# Redesigning a minibinder against a tail fiber assembly protein

The target was a tail fiber assembly protein from Enterobacteriaceae, possibly one domain of it: MNNYIYSPSRNMFYPLSLQDVYEQAGEWPEDGAEVDDAVYMEFAANTPLKGKCRAAGQDGCPVWVDLPDPDLDTVIAEARQEKKRLQIAATEVIAPLERAVRLGMATEEEMVLLTEWEKYSVLLNRVDVSKPMDITWPEMPDVA

The starting design was a minibinder of 92 residues: MLTAKEALEKIKKILEERKGTKSEIREKILKVLEEAFEYLDKLKEEGEEESKKYKLSALAIHEVKDYIKGYGDNFDYDELEELVDKLLKVLQ

The two are predicted to dock like this:
């Protein structure tokens, strides 16, 4: 008893129970083929193993493909990019709080929040991305 | 419990803020999807399983879930944002 089709061109599963609304939206795949529910469970419902993702095989069936292990330079670049993104987010939170304090308009809660975010920003700046296996990201404070 | 539209709007905000690693963002998205499945279960219990509202909601939530499950922690931000925007238009 099959409940899903798999579209190799879209690399997605579609429930047969929703076929009518998919067709009304013009999104039902032309290349879909019914698959055993066990195939759906393996490739869509369960979490894939690390280092793998789903792809369409040459015969149109889903397969797991190995992603190459990232080399160290790639892992460092990703960590550097993440650090920069977090630094920008922290600055966006800190800037208005600093303004409120500088103008003497900050509430007591805003002063506490500024201190928490400034501590976070200091710890974040100290993260050493050249040793990505040793990274401990500081815990992000609540957003005001 | 979230409607499908509310869930997609939350997911869009999560993607726009991008706070955390891909793994952390993926887990936040999965938690939002769980709340949307609770809403779908409620509609099913109310006998709405054949309604257009239920089926469009299920379509939208299924598409995001399948994408995230297929790619795991290797999902692409731009592709996922485009998918969410498309599905929000379907639900409007």
């Amino acid at each position: 008893m099959n409940n899903y089709i798999y579209s190799p061109s879209r690399n997605m599963f579609y429930p047969l129970s929703l076929q009518d609304v998919y067709e009304q939206a013009g999104e039902w795949p032309e290349d879909g083929a019914e698959v055993d529910d066990a195939v759906y469970m393996e490739f869509a419902a369960n979490t894939p193993l690390k280092g793998k993702c789903r792809a369409a095989g040459q015969d149109g069936c889903p397969v797991w493909v190995d992603l190459p292990d990232p080399d160290l330079d790639t892992v460092i670049a990703e960590a550097r990019q993440e650090k920069k993104r977090l630094q920008i987010a922290a600055t966006e939170v800190i800037a208005p709080l600093e303004r409120a304090v500088r103008l003497g308009m900050a509430t007591e809660e805003e002063m506490v929040l500024l201190t928490e975010w400034e501590k976070y920003s200091v710890l974040l700046n100290r993260v050493d991305v050249s040793k990505p296996m040793d990274i401990t990201w500081p815990e992000m404070p609540d957003v005001a | 419990m979230l409607t499908a539209k509310e869930a997609l709007e939350k997911i869009k905000k999560i993607l726009e803020e991008r706070k955390g690693t891909k793994s952390e963002i993926r887990e936040k998205i999965l938690k939002v999807l769980e709340e949307a499945f609770e809403y779908l279960d409620k509609l099913k219990e109310e006998g709405e399983e054949e309604s257009k509202k239920y089926k469009l909601s299920a379509l939208a939530i299924h598409e995001v879930k399948d994408y995230i499950k297929g790619y795991g922690d290797n999902f692409d931000y731009d592709e996922l944002e485009e998918l969410v925007d498309k599905l929000l238009k379907v639900l409007q």

The site centred on a target strand carrying M12, F13 and P15, together with nearby L18, V21, Y22 and R54. The binder laid helix 3 across this surface, while its residues 17 to 19 approached target R85 and M140. All structures and outcomes here came from a computational model judging predicted interfaces, and none was measured. Each trial was built on the running best and compared with it.

## Trial 1: R18V/K19R

R18V/K19R left the predicted stability of the complex about the same and was not kept. In the binder's loop, valine still rested against target R85 but lost the backbone hydrogen bond to it. Arginine at position 19 only grazed target M140, where lysine had packed.

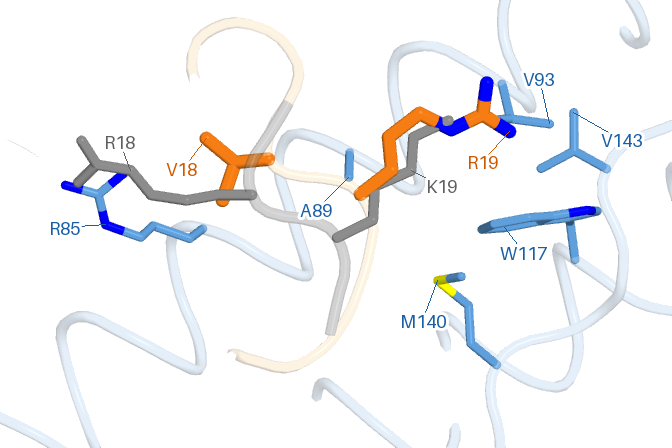
R18V/K19R near target R85, W117, M140 and V143, with old side chains gray, new ones orange and target residues blue. Only one of the repeated predictions is pictured each time, with dashes for its possible hydrogen bonds; the text follows the consensus of the predictions, so the two can differ.

## Trial 2: L30E/L59M

L30E/L59M was predicted to stabilize the complex and became the running best. On binder helix 3, methionine lay against target V21 and Y22, as leucine had, and its flexible, unbranched chain may have fitted this hydrophobic patch better. Binder position 30, on helix 2, made no steady contact before or after. Neither change was tried alone, so the credit could not be divided.

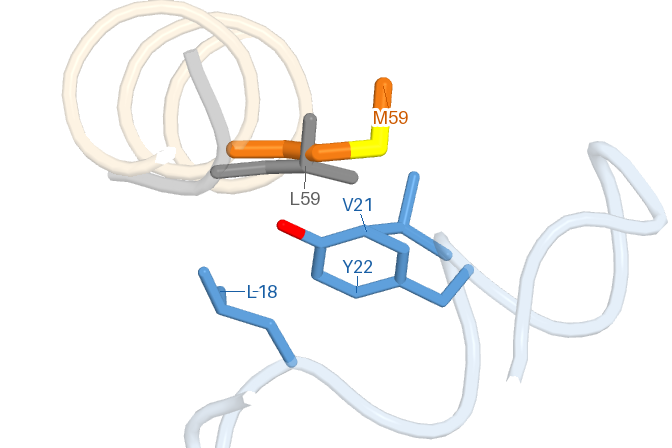
L59M beside target L18, V21 and Y22.

## Trial 3: K52R

K52R made no appreciable difference to predicted stability. On binder helix 3, arginine turned lysine's faint contact with target Q24 into a hydrogen bond. Polar groups must give up water to pair, which may explain the lack of gain. Lysine stayed.

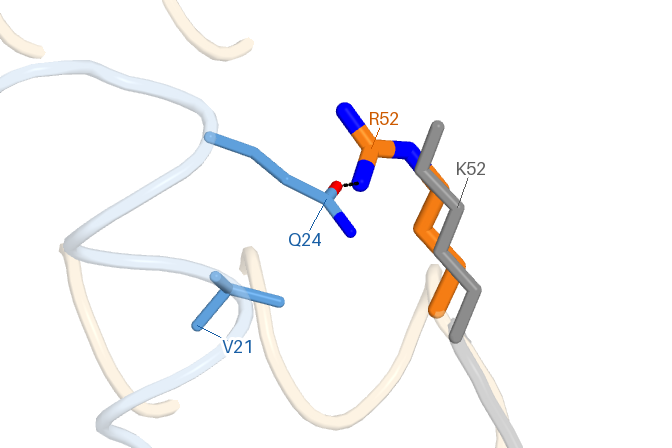
K52R near target V21 and Q24.

## Trial 4: K55T/Y71E

K55T/Y71E was predicted to destabilize the complex greatly and was discarded. On helix 3, binder K55 had lain along target L18 and V21 and formed a salt bridge with D20, while binder Y71 had brushed target N11 and C53. Short, neutral threonine cannot make that bridge. The variant could not be placed reliably on the target, however, so its contacts were unknown.

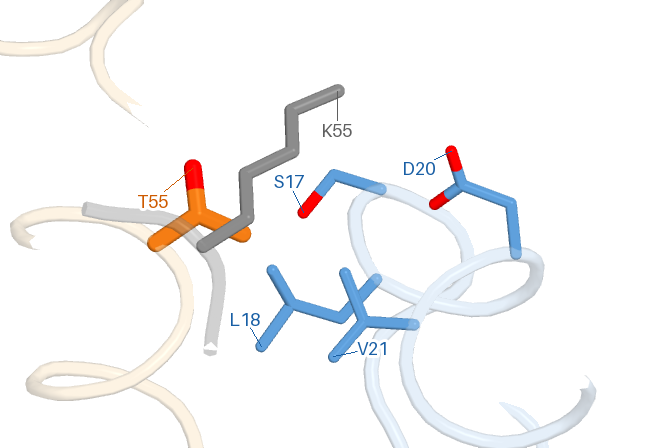
K55T with target S17, L18, D20 and V21.

## Trial 5: Y71D

Y71D was predicted to destabilize the complex, so tyrosine remained. Aspartate kept a marginal contact with target C53 but none with N11, and binder K65 lost a hydrogen bond to target Y40. The cost may therefore have arisen partly away from the changed residue.

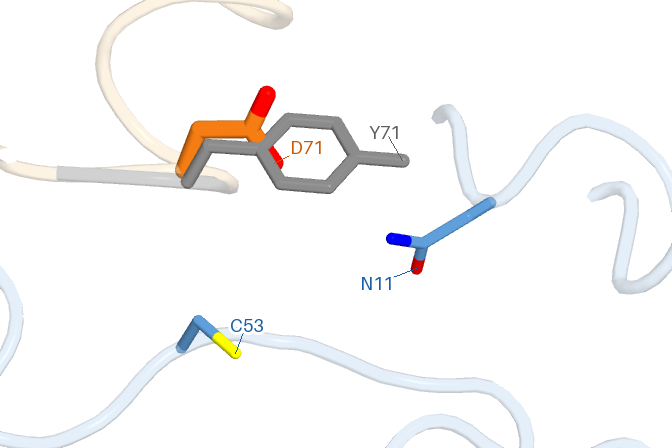
Y71D beside target N11 and C53.

## Trial 6: R18F

With R18F, predicted stability was essentially unchanged. Phenylalanine gave up the loop arginine's packing against target R85, while binder E63 gained contact with target M12. The change was dropped, but it suggested that the contact at binder position 18 was dispensable.

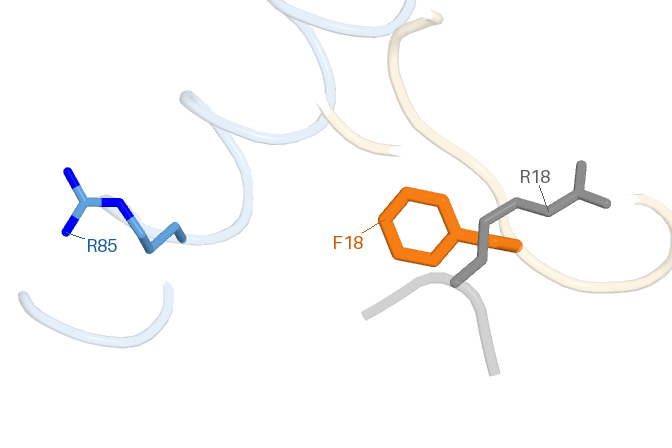
R18F near target R85.

## Trial 7: K19M

K19M was predicted to be neutral and was not adopted. Lysine had leaned on target M140, whereas methionine found no lasting partner. Losing that contact at no evident cost implied that this binder loop contributed little.

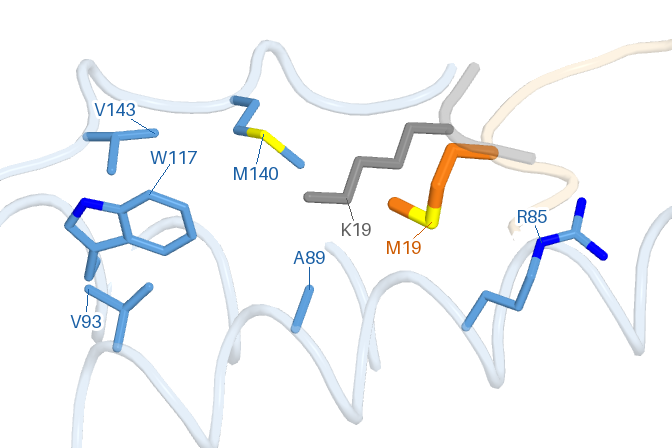
K19M with target W117, M140 and V143.

## Trial 8: Y71E

On its own, Y71E was predicted to stabilize the complex, and it joined the running best. Glutamate only skimmed target N11, C53 and L67, while binder E16 and E17 gained backbone hydrogen bonds to target R85. The local contacts did not explain why glutamate helped where the shorter aspartate had hurt. Since this design differed from that of trial 4 only at position 55, the comparison pointed to K55T as the damaging change there.

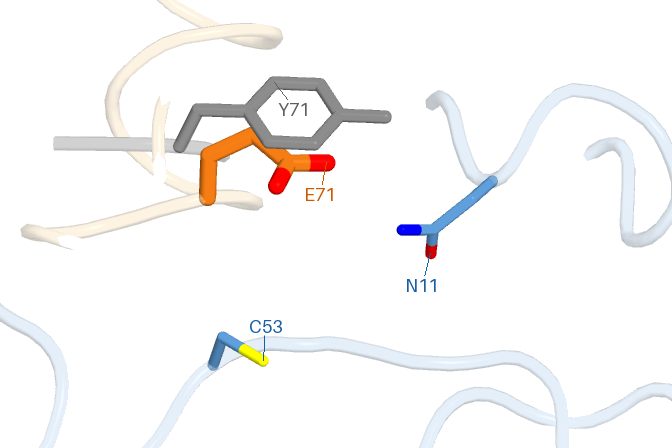
Y71E beside target N11 and C53.

## Trial 9: R18Q/K52Y

R18Q/K52Y neither stabilized nor destabilized the predicted complex noticeably, and it was set aside. Glutamine removed a close approach of like charges at target R85 and made a backbone hydrogen bond there. Tyrosine exchanged a faint contact with target Q24 for packing against V21. Losses elsewhere, including binder L56 against target V21 and binder D66 against target F13, may have cancelled these gains.

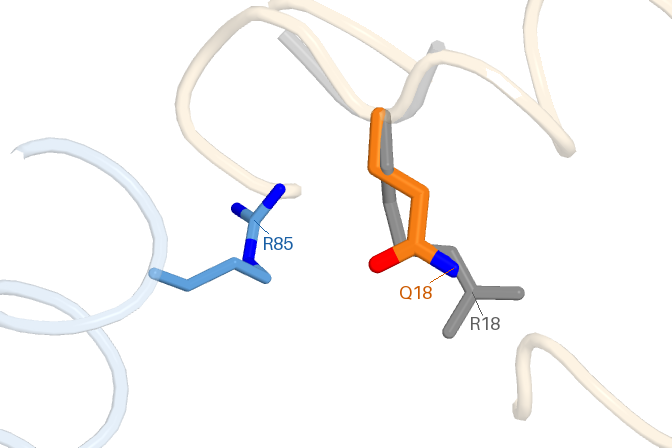
R18Q near target R85, with the old binder laid onto the new pose.

## Trial 10: E17W/Y67H

Predicted stability held level with E17W/Y67H, and neither change was kept. On binder helix 1, tryptophan traded a backbone hydrogen bond to target R85 for contact with W117 and M140. On helix 3, histidine lost tyrosine's light touch on target M12, and binder D66 stopped packing against target F13. New hydrophobic contact away from the central site thus brought no net gain in this pair.

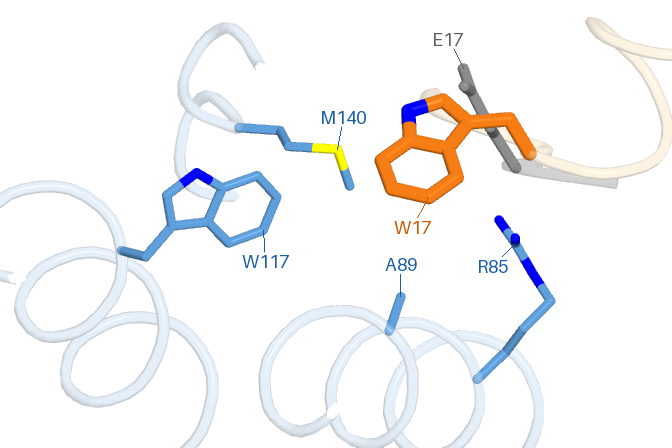
E17W among target R85, A89, W117 and M140.

## Trial 11: E63S

E63S was predicted to stabilize the complex and was carried forward. Serine preserved glutamate's hydrogen bond to target Y22, though not its packing. Binder M59 gained a backbone hydrogen bond to that tyrosine, and binder M59 and V90 reached target A25. The smaller side chain may have let helix 3 settle closer. The gain came even though binder E16 and E17 lost their bonds to target R85.

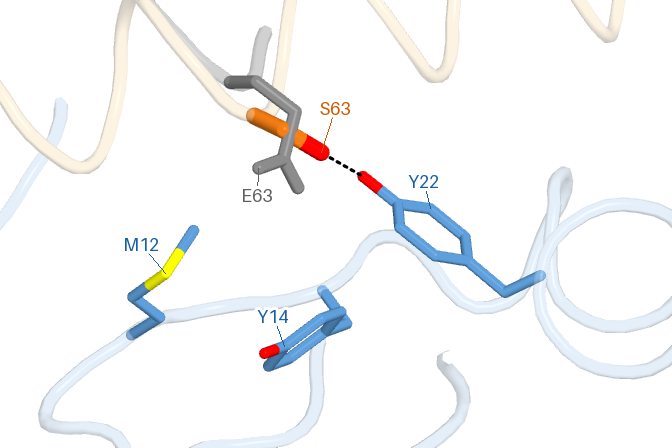
E63S with target M12, Y14 and Y22.

## Trial 12: L56E/D66Q

L56E/D66Q was predicted to destabilize the complex severely and was rejected. Both changes lay on binder helix 3. Glutamate still met target V21, but placed a charge against a nonpolar side chain. Glutamine retained aspartate's contacts with target M12 and F13 and the backbone bond to R54, yet nothing replaced the salt bridge to R54. Binder M59 also lost its backbone bond to target Y22. Either change could have been responsible.

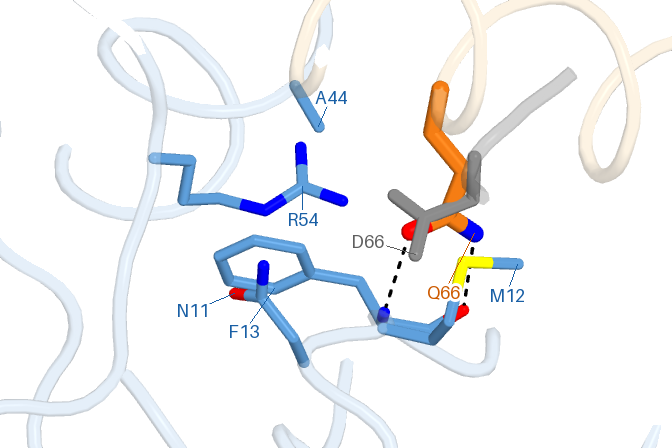
D66Q near target M12, F13 and R54.

## Trial 13: K55R/S63T

K55R/S63T had little effect on predicted stability, so the running best stood. Arginine maintained the salt bridge to target D20 and bonded to the backbone of S17, but left V21. Threonine kept the hydrogen bond to target Y22 and added contact with M12. These changes were probably tolerated because they conserved the positive charge and the hydroxyl.

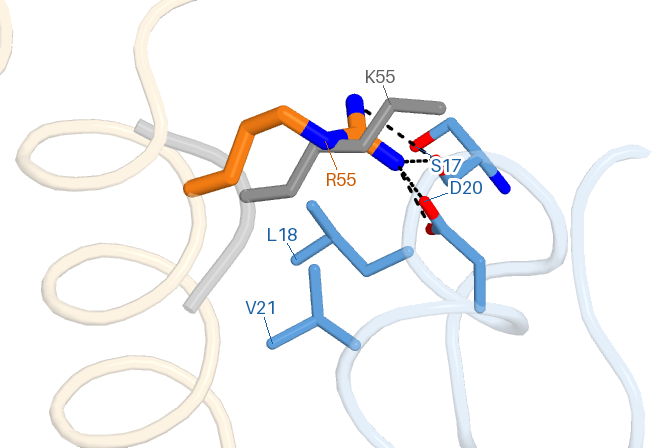
K55R with target S17, L18, D20 and V21.

## Trial 14: M59F/K69V

M59F/K69V was predicted to destabilize the complex and was not retained. Phenylalanine covered target V21, Y22 and A25 as methionine had, but without the backbone bond to Y22. Further along helix 3, valine pressed against target A44 and P48, which lysine had only grazed. The binder shifted, and its H62 and S63 lost hydrogen bonds to target F13 and Y22, respectively, perhaps outweighing the new packing.

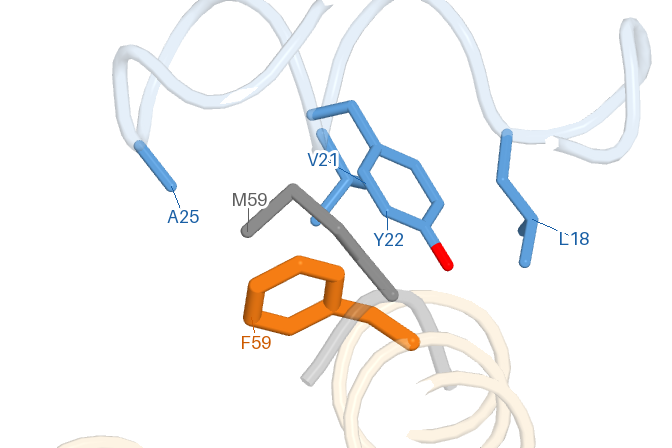
M59F beside target L18, V21, Y22 and A25.

## Trial 15: K65N/D66S

K65N/D66S was predicted to stabilize the complex, giving a new running best. On binder helix 3, lysine had lacked a steady partner, whereas asparagine hydrogen-bonded to the backbone of target A44. Serine kept the bond to the backbone of target F13 and replaced the salt bridge to R54 with a hydrogen bond. Binder K69 gained contact with target N46, although binder H62 lost its bond to target F13. Compact polar residues appeared to suit this stretch, though their separate contributions were unknown.

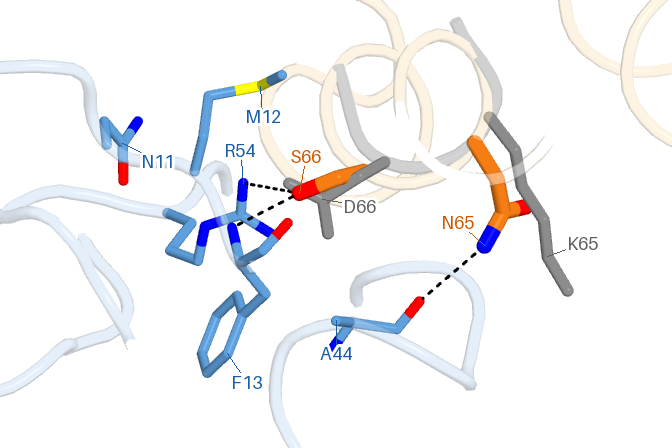
K65N/D66S with target M12, F13, A44 and R54.

## Trial 16: M59F

Alone, M59F was predicted to destabilize the complex greatly, and methionine stayed. The ring again met target V21, Y22 and A25 without the backbone bond to Y22. Binder K52 lost a hydrogen bond to target Q24, and binder L56 came away from target V21. The rigid ring probably disturbed the fit of its neighbours.

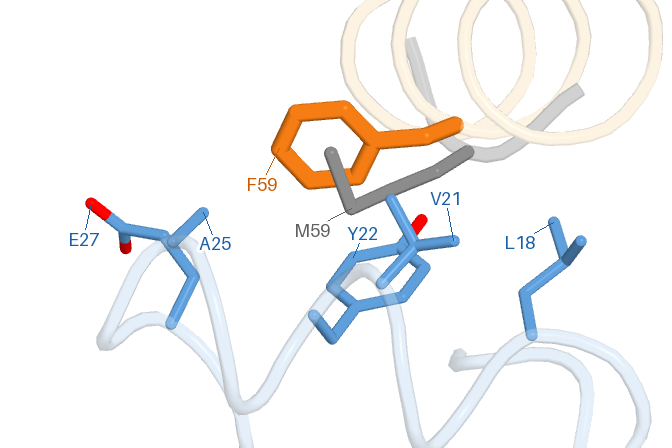
M59F near target V21, Y22, A25 and E27.

## Trial 17: L56F/N65G

L56F/N65G was predicted to destabilize the complex and was dropped. Phenylalanine extended leucine's contact with target V21 to Q24, but glycine lost the hydrogen bond to target A44. Binder S66 and K69 also withdrew from target M12 and N46, respectively. Glycine tends to weaken helices and may have done so here, although the bulkier ring could also have contributed.

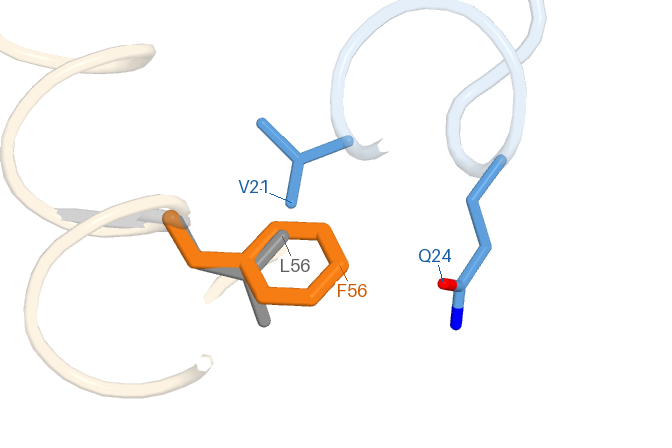
L56F near target V21 and Q24, with the old binder laid onto the new pose.

## Trial 18: E30K/A58R

A large destabilization was predicted for E30K/A58R, which was discarded. By this stage binder E30 had a hydrogen bond to target T47, which lysine hardly contacted. On helix 3, arginine met target L18 as alanine had, but with far more bulk and a charge. Binder N65 and S66 lost hydrogen bonds to target A44 and R54, respectively, suggesting that one or both changes unsettled the helix.

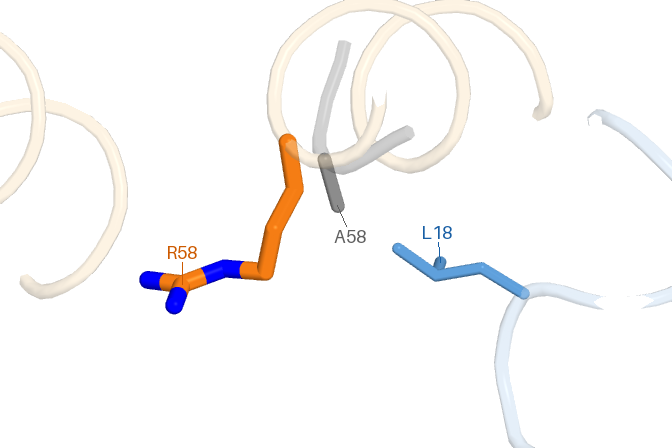
A58R beside target L18.

## The resulting design

The overall best came from trial 15 and carried L30E/L59M/E63S/K65N/D66S/Y71E. Its complex was predicted to be far more stable than the starting one, with a confidently modelled interface.

Its sequence was: MLTAKEALEKIKKILEERKGTKSEIREKIEKVLEEAFEYLDKLKEEGEEESKKYKLSAMAIHSVNSYIKGEGDNFDYDELEELVDKLLKVLQ

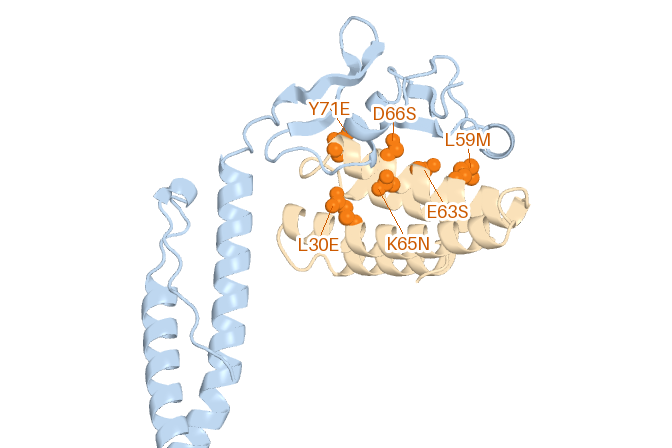
The whole final complex, with the target pale blue, the binder pale orange and side chains that differ from the start as orange spheres.

## What this target wants from a binder

The predictions favored an interface carried by binder helix 3. Facing target L18, D20, V21 and Y22, they favored a long, positive side chain at binder position 55 and flexible methionine at 59, with leucine retained at 56 and alanine at 58.

Further along, they favored small polar binder residues: serine or threonine at 63 for target Y22 and, as a pair, asparagine at 65 for target A44 with serine at 66 for target F13 and R54. Glutamate was preferred at binder position 71, for unclear reasons, and the best design also had it at 30, facing target T47. Changes at binder positions 17 to 19 and 52 brought no predicted gain.

The predictions argued against threonine at binder position 55, phenylalanine at 59 and aspartate at 71. They also disfavored L56E/D66Q, L56F/N65G and E30K/A58R, each tested only as a pair.